# Design review: a minibinder against a plant glutathione transferase

The target is a glutathione transferase from a flowering plant (Mesangiospermae), and the binder is a helical miniprotein of 68 residues.

Target sequence: MSSYVAEKFKGSNGCDLLRTQNLKEAALVKTWMEVESQQFSPAISPIFYQLYIEPMRGGSPNQAIIDENSEKLGKVLDVYEKKLSSSKYLAGDFYSLADLHHLPYIYYLMKTPSAKLINERPHVKAWWEDISSRPAFTKVVPGLTLGEK

Starting design: DDSDDELIRFLTFHFVIRFAQYAIAFLEVRGPGLTLEEIKRNPEFQEAMEQDIREALRRFRDDDDDDD

Predicted complex (target, then binder):
């Protein structure tokens, strides 16, 4: 799990993606990681599977599954939009593992017509542009090649 | 069969999404001087990914009924 990496190496250069030195911040990080795992991931994963995985297996995307889960994802993003209108990142005014976990999912979503779900929400869009501009992510992007041909 | 399809989707999810999450986290905490190739070859990173895959497979086999 990526939290294993964050915990094991947090002291190497002072970076602490879990905010373990501040009990309130650490609790907020865990809270928003739960929102990602319980609400965001279950909504976006079926869209990802239909658009990227089904074609790899010789199948065709099921638009009904995409539409249903786009509605669910939109509701999750409405919660994010409200939170991000008063906070720079999900867990607070600091970047954390809660934000980081969204990066590969949203990267692939933005290459599809479902990008509108992000782009129509100004604070979610600004948040995506901020977190996706980080050097750690931009160095990984060349390896995110699913669906390219 | 359908159980093979679920396993393939599960494993693809791990290689596409979880690998990226781990790599980004590793770069954030180890610093900006590393390249993706250096991370992919790092023994600590490889061990972490292997442990994550083994744990995920264990949970997948334990949750292989009507639950997500």
């Amino acid at each position: 799990m990526s939290s294993y990496v964050a915990e094991k190496f947090k002291g190497s250069n002072g970076c602490d993606l879990l905010r373990t030195q501040n009990l309130k911040e650490a609790a907020l990080v865990k809270t928003w990681m739960e929102v990602e795992s319980q609400q965001f991931s279950p909504a976006i994963s079926p869209i990802f599977y239909q658009l990227y995985i089904e074609p790899m297996r010789g199948g065709s995307p099921n638009q009904a599954i995409i539409d249903e889960n786009s509605e669910k994802l939109g509701k999750v993003l409405d919660v994010y939009e409200k939170k991000l209108s008063s906070s720079k990142y999900l867990a607070g005014d600091f970047y954390s593992l809660a934000d980081l976990h969204h990066l590969p999912y949203i990267y692939y979503l933005m290459k599809t017509p479902s990008a509108k779900l992000i782009n129509e929400r100004p604070h979610v869009k600004a948040w995506w542009e901020d977190i996706s501009s980080r050097p750690a992510f931009t160095k990984v992007v060349p390896g995110l090649t699913l669906g390219e041909k | 069969d359908d159980s093979d399809d679920e396993l393939i989707r599960f494993l693809t999810f791990h290689f596409v999404i979880r690998f990226a999450q781990y790599a980004i986290a590793f770069l954030e905490v180890r610093g900006p001087g590393l390249t993706l190739e250096e991370i992919k070859r790092n023994p600590e990173f490889q061990e972490a990914m292997e442990q994550d895959i083994r744990e995920a497979l264990r949970r997948f086999r334990d949750d292989d009924d009507d639950d997500d």

The binder's first helix forms most of the interface. Its early turns lie against target Tyr49, Ile53 and Arg57. Its middle crosses a largely hydrophobic surface around target Pro104, where binder Gln21 hydrogen-bonds to the backbone of target His101. Its far end reaches target Phe9 and Arg134. The following loop meets target Lys139, and the third helix sits beside the target's N-terminus.

All structures and effects on binding described here are computed, and none has been tested by experiment. Each step is made on, and compared with, the best design so far, called the working design.

## Along the first helix

Step 1. With A23V+E28M, the binder's predicted hold on the target loosens sharply. Binder Val23 sits more snugly against target Val140, and Met28 keeps the glutamate's packing partners while adding target Cys15. Methionine cannot form the salt bridge to target Arg134, however, and that loss plausibly outweighs the extra packing.

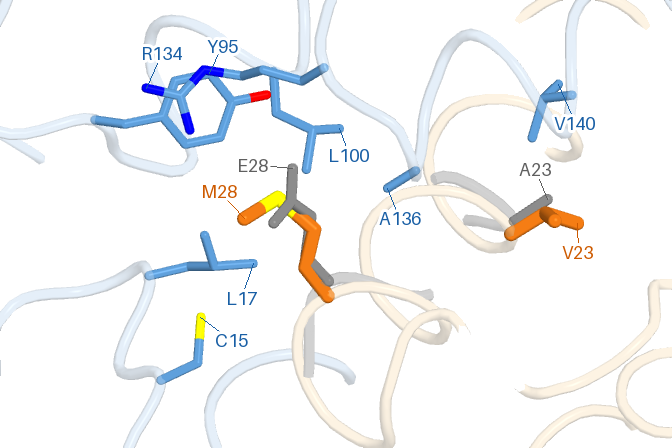
E28M and A23V near target Leu17, Arg134 and Val140, with old side chains gray, new ones orange and target residues blue. Throughout, dashed lines are the polar contacts of just the one model drawn; some don't hold up in repeat predictions, and the text doesn't count them.

Step 2. With F13Y+Q21Y+L36M in place, predicted binding stays about level. Binder Tyr21 keeps the hydrogen bond to the backbone of target His101. Binder Tyr13 loses target Tyr49 and only grazes Tyr105, while binder Met36 settles against target Lys139 and Val140. These changes may cancel, and the mutations are not kept.

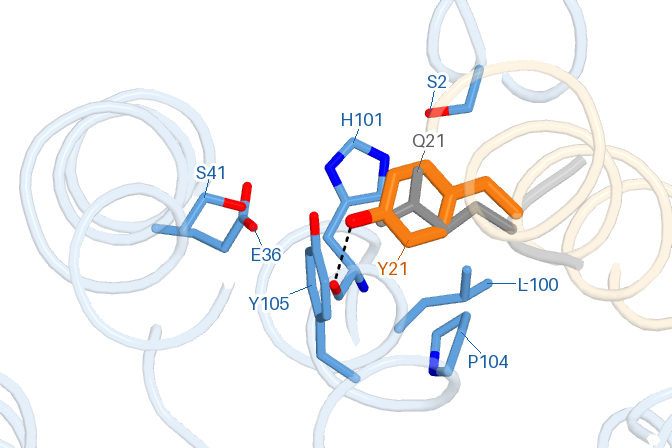
Q21Y beside target His101, Pro104 and Tyr105.

Step 3. Variant R9Y+Y22M+E28W has lower computed affinity than the working design. Binder Tyr9 adds contact with target Met56 and Arg57, but binder Met22 gives up the hydrogen bonding to the backbone of target Met1 and Ser2. Binder Trp28 trades the salt bridge with target Arg134 for a backbone hydrogen bond to target Asn13. Either polar loss could contribute.

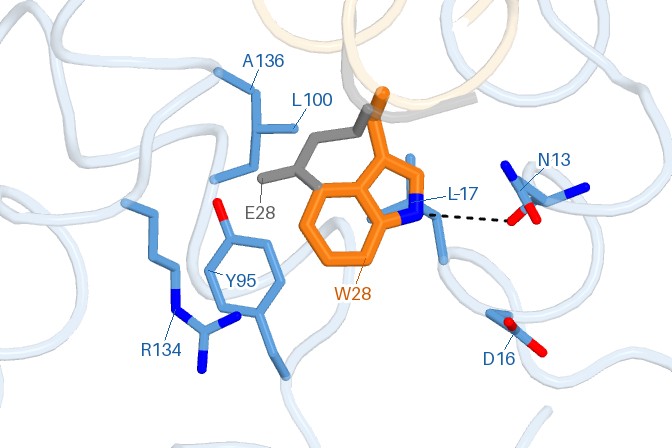
E28W among target Asn13, Leu17, Tyr95 and Arg134.

## The surface around target Pro104

Step 4. With V16I+I24T, the binder is predicted to bind more avidly, and this becomes the working design. Binder Ile16 keeps target Tyr108 and Leu146 but leaves Phe48. The smaller binder Thr24 retains target Leu100, Ala136 and Phe137 while releasing Leu103, Pro104 and Val140, and binder Ala20 now reaches target Leu144. Less bulk at position 24 may let the helix seat better, though neither mutation is tested alone.

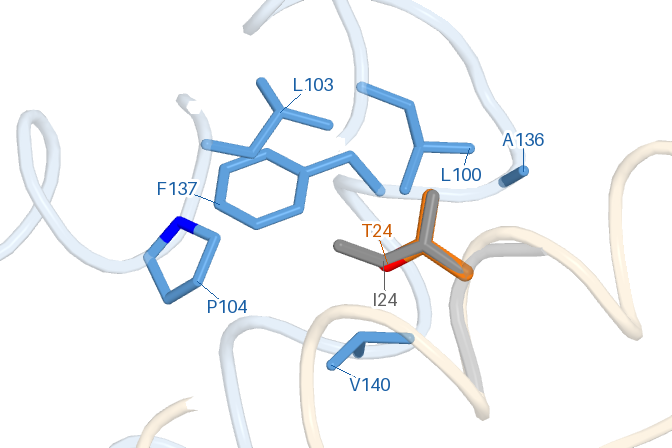
I24T among target Leu100, Leu103, Pro104, Ala136, Phe137 and Val140.

Step 5. With I17V+F26K+G31E, the modelled hold loosens greatly. Binder Val17 no longer reaches target Pro104, binder Lys26 abandons target Phe9, and Glu31 finds no lasting partner. Shortening one hydrophobic side chain and swapping an aromatic ring for a charge probably removes useful packing at two separate sites.

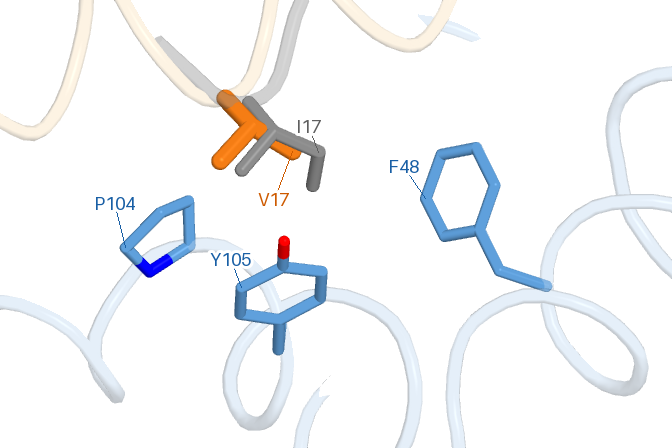
I17V beside target Phe48, Pro104 and Tyr105.

Step 6. With T12Y+T24F in place, predicted binding falls steeply. Binder position 12 shifts from target Met56 to Ile53, which binder Arg9 loses. Binder Phe24 leaves target Ala136 and spreads across Leu103, Pro104, Val140 and Leu144. As in step 4, broader contact at position 24 accompanies the weaker design, suggesting limited room, although Tyr12 may share the blame.

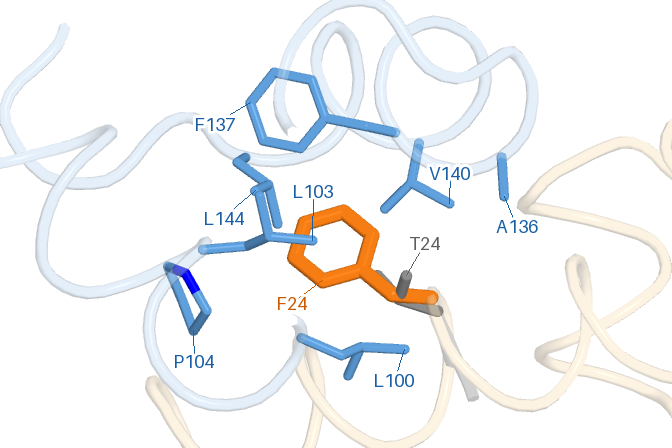
T24F among target Leu100, Pro104, Phe137, Val140 and Leu144.

Step 7. Variant I17L+E44D has lower predicted affinity than the working design. Binder Leu17 adds target Phe48 to Pro104 and Tyr105, but neighbouring binder Phe13 loses target Tyr105. The shorter binder Asp44 keeps target Phe9 and loses Lys8. Either leucine's different branching or aspartate's shorter reach may be responsible.

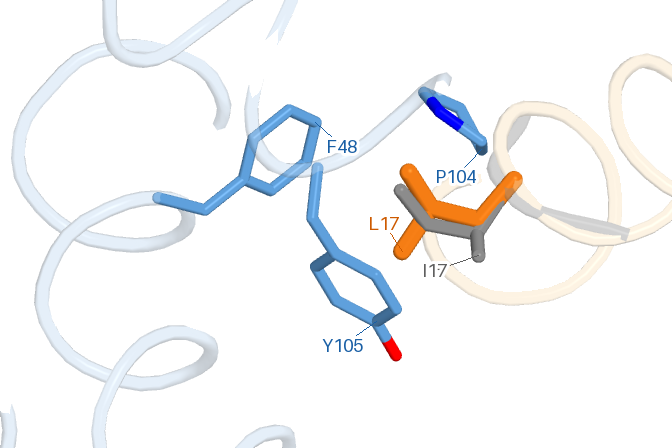
I17L against target Phe48, Pro104 and Tyr105.

## The flanks near target Met1 and Arg57

Step 8. With R18E+L34N, the binder is expected to bind far less avidly. Binder position 18 only brushes the target before and after, and binder Asn34 preserves the backbone hydrogen bond to target Lys139. Binder Val29 loses target Leu17, but the contacts do not explain so large a drop.

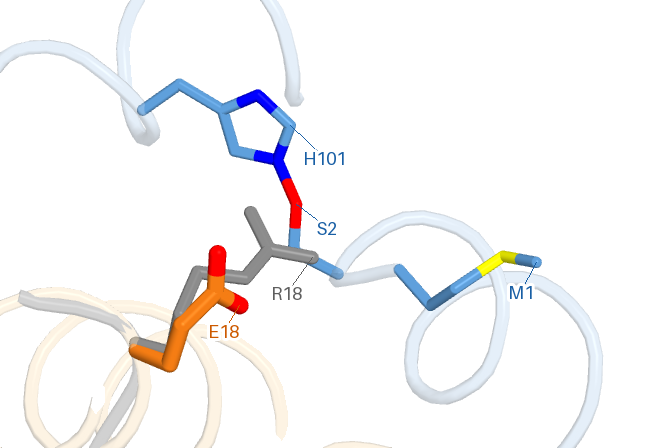
R18E near target Met1, Ser2 and His101.

Step 9. With R9D+R18S+A48W, the computed hold is essentially unchanged, and the working design stays. Binder Arg9 pairs with target Glu54 but lies near the like-charged Arg57. Asp9 instead forms a salt bridge with that arginine and a hydrogen bond to target Tyr49. Binder Ser18 has no stable contact, and Trp48 shifts from target Tyr4 to Lys8. Rearranged packing along the target's N-terminus may offset the better charge match.

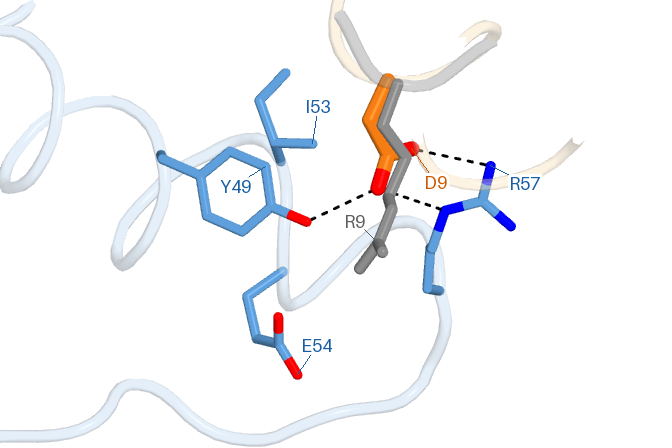
R9D beside target Tyr49, Ile53, Glu54 and Arg57.

## The first helix and its supporting helices

Step 10. With R9L+A20P+D52E in place, predicted binding falls drastically. The variant cannot be placed reliably on the target, so its contacts are unknown. Proline is the likeliest cause: it lacks the backbone NH that a helix needs, and it replaces the binder alanine facing target Pro104 and Leu144. The other mutations may also contribute.

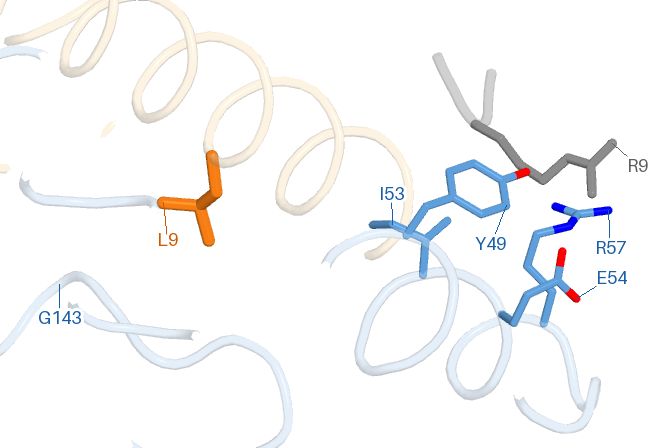
R9L near target Tyr49, Glu54 and Arg57, with the variant laid onto the earlier design's pose.

Step 11. Variant I16L+E44L+E47L has much lower computed affinity. Binder Leu16 keeps target Leu146 but loses Tyr108. On the binder's third helix, Leu44 loses target Lys8, and both Leu47 and Ala48 are out of touch with target Tyr4. Contact thins in two regions, and either could account for the decline.

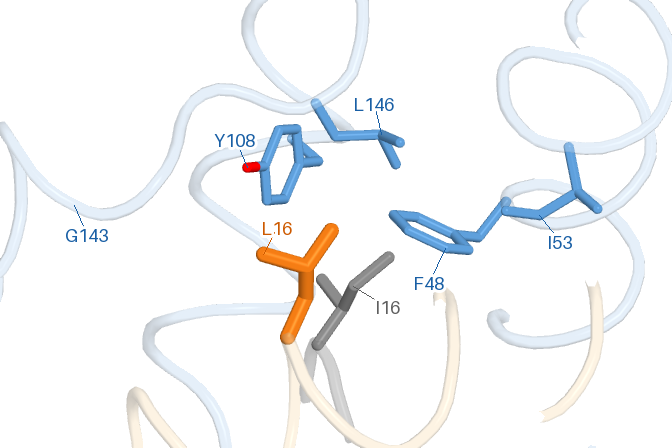
I16L near target Phe48, Tyr108 and Leu146.

Step 12. With F26G+L27P+R30L, the binder is predicted to bind much less avidly. No trustworthy bound arrangement emerges. In the working design, binder Phe26 and Arg30 lean on target Phe9, and binder Leu27 lies against target Ala136 and Lys139. Adjacent glycine and proline probably destabilize this end of the helix as well as removing its packing.

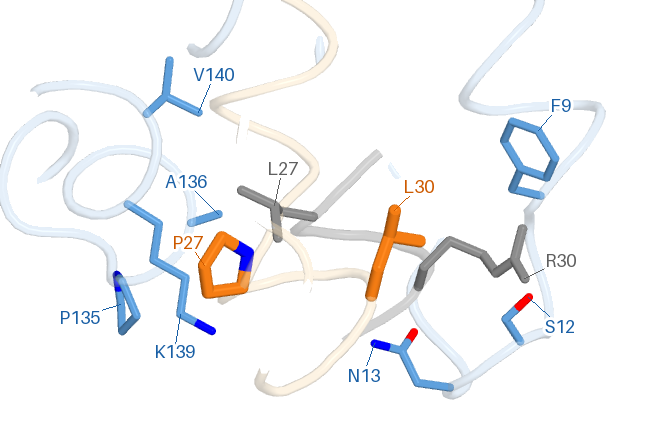
R30L and L27P near target Phe9, Ala136 and Lys139, with the variant laid onto the earlier design's pose.

Step 13. With G31P+L36V+Q51E, the predicted hold is about the same, and nothing is carried forward. Binder Val36 keeps target Val140 and adds Lys139, while binder Pro32 loses its backbone hydrogen bond to that lysine. Binder Pro31 and Glu51 make little or no contact. This proline falls in a loop, which may explain why it is tolerated.

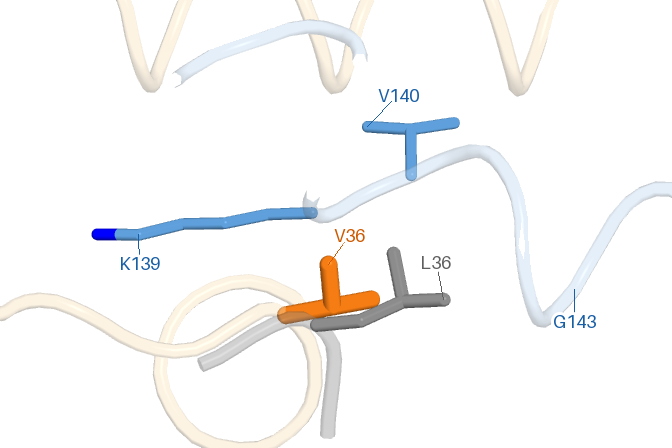
L36V beside target Lys139, Val140 and Gly143.

## The target's N-terminal helix and loop

Step 14. With R18F+A48V in place, modelled binding falls. Binder Phe18 finds no steady partner, and binder Val48 meets target Tyr4 just as alanine does. The added hydrophobic bulk brings no new partners, but the contacts offer no clear reason for the decline.

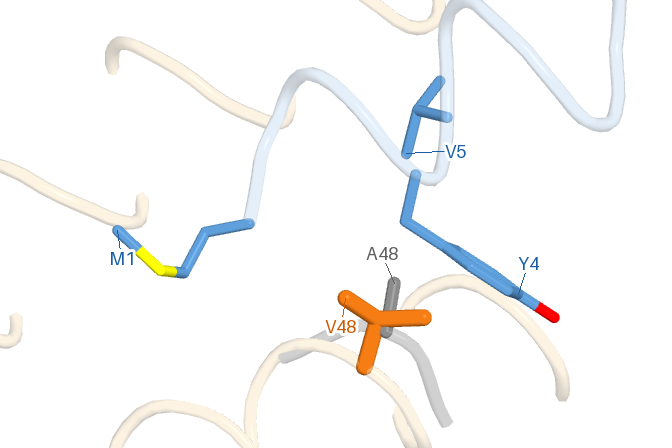
A48V near target Met1, Tyr4 and Val5.

Step 15. Variant V29F+D52L has far lower predicted affinity. Binder Phe29 keeps target Phe9 and gains Lys10 and a backbone hydrogen bond to Asn13, but both it and binder Glu28 lose target Leu17. Binder Leu52 retains only a glancing contact with target Met1. The ring may be too large for the space valine occupies.

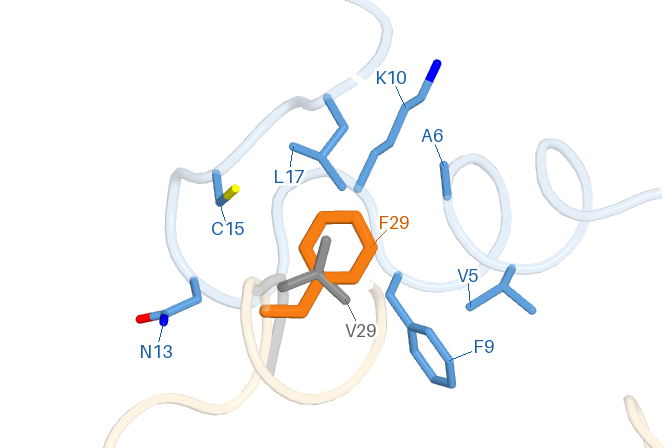
V29F among target Phe9, Lys10, Asn13 and Leu17.

Step 16. With V29A+L36F, the binder is expected to bind less avidly. Binder Ala29 also loses target Leu17 while gaining the backbone hydrogen bond to Asn13. Binder Phe36 keeps target Val140 and adds Gly143. Together with step 15, this suggests that valine's intermediate size suits position 29, though neither step isolates it.

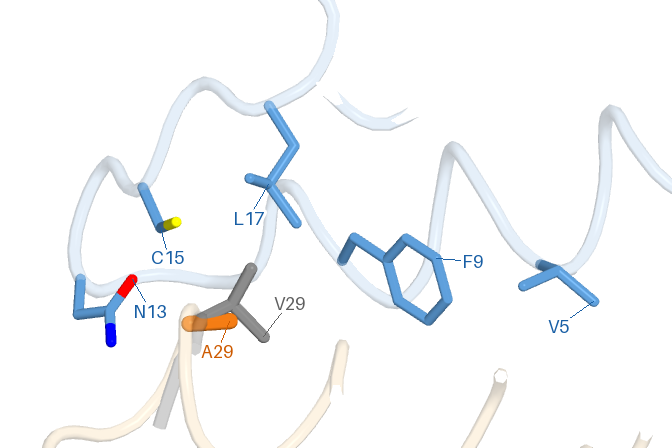
V29A among target Phe9, Asn13 and Leu17.

## From target Pro104 to the Lys139 helix

Step 17. With R9K+I17Y+A20R, the computed hold loosens markedly. Binder Lys9 loses arginine's packing and its salt bridge, yet remains near the positive target Arg57. Binder Tyr17 adds target Phe48, and binder Arg20 adds target Val140 and a hydrogen bond to the backbone of Gly143. Fitting a long, charged side chain into this hydrophobic site may cost more than those contacts return.

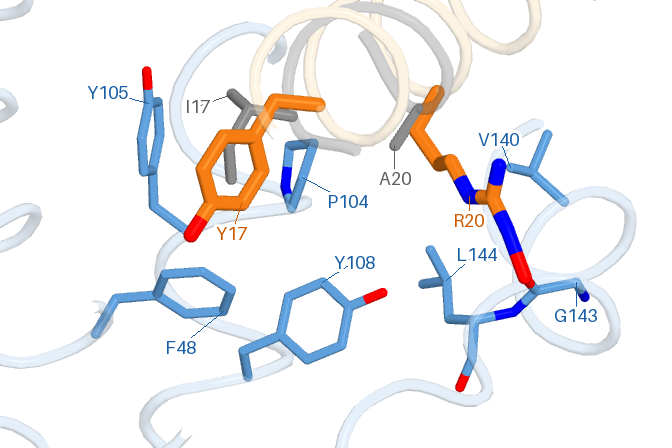
A20R and I17Y near target Phe48, Pro104, Gly143 and Leu144.

Step 18. With I17L+A20N+F26Y in place, predicted binding falls sharply. Binder Leu17, Asn20 and Tyr26 add target Tyr108, Phe137 and Val5, respectively. As in step 7, though, binder Phe13 loses target Tyr105. Asn20 also brings an amide among nonpolar groups with no hydrogen bond to the target, a plausible further cost.

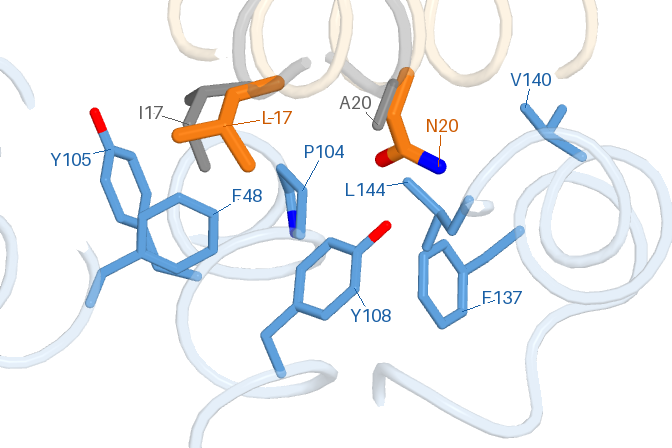
A20N and I17L near target Pro104, Tyr105, Tyr108 and Phe137.

Step 19. Variant F10R+P32V+I39V has higher predicted affinity and becomes the working design. Binder Val32 keeps the backbone hydrogen bond to target Lys139 and adds nonpolar contact with Pro135 and Ala136. Elsewhere, binder Glu6 gains a hydrogen bond to target Tyr49, while binder Arg9 and Leu27 lose target Glu54 and Lys139, respectively. Val32 offers the most direct explanation, but binder Arg10 and Val39, which make no lasting target contact, could act indirectly.

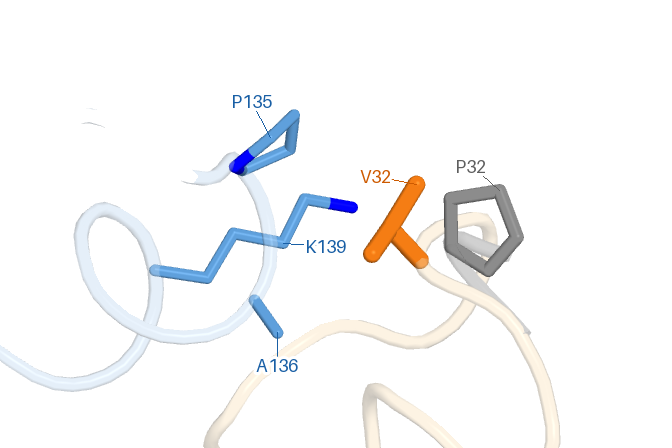
P32V beside target Pro135, Ala136 and Lys139.

## The interface as a whole

The best design combines V16I+I24T with F10R+P32V+I39V and is predicted to bind far better than the start, with a confidently modelled interface.

Final design: DDSDDELIRRLTFHFIIRFAQYATAFLEVRGVGLTLEEVKRNPEFQEAMEQDIREALRRFRDDDDDDD

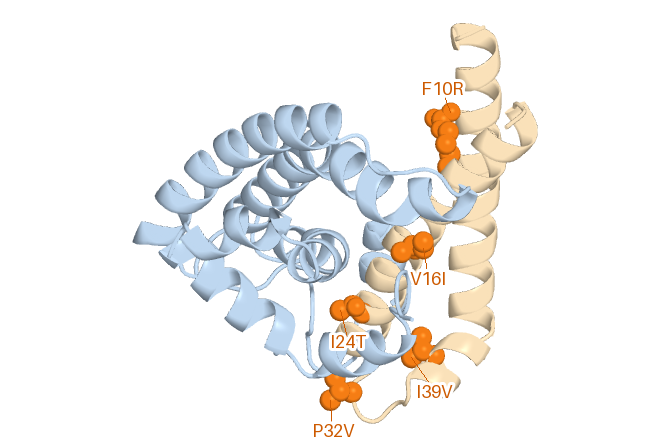
The final complex, with the target pale blue, the binder pale orange and side chains that differ from the start shown as orange spheres.

Because mutations arrive in groups, preferences at single positions are inferences. The predictions favor an unbroken first helix with a closely fitted hydrophobic face: binder Phe13, Ile16 and Ile17 against target Phe48, Pro104, Tyr105, Tyr108 and Leu146. They favor small side chains at the centre, alanine at binder position 20 and threonine at 24, alongside a residue at 21 that can hydrogen-bond to the backbone of target His101.

Farther along, they favor binder Tyr22 bonded to the target's N-terminal backbone, Phe26 and a medium-sized Val29 against target Phe9, and Glu28 paired with target Arg134. In the binder's loop, the best design places a compact hydrophobic Val32 against target Pro135 and Ala136 and keeps the backbone hydrogen bonding to target Lys139. Binder positions 9 and 36 appear more permissive, and the salt bridge to target Glu54 seems dispensable.

The predictions argue against proline within the first helix, larger polar or charged residues at binder position 20, aromatic bulk at 24 or 29, and loss of the acid at 28. Even conservative replacements of binder Ile16 or Ile17 appear only in designs predicted to be weaker. On this target, side chains sized to their sites tend to fare better than those that simply touch more of the surface.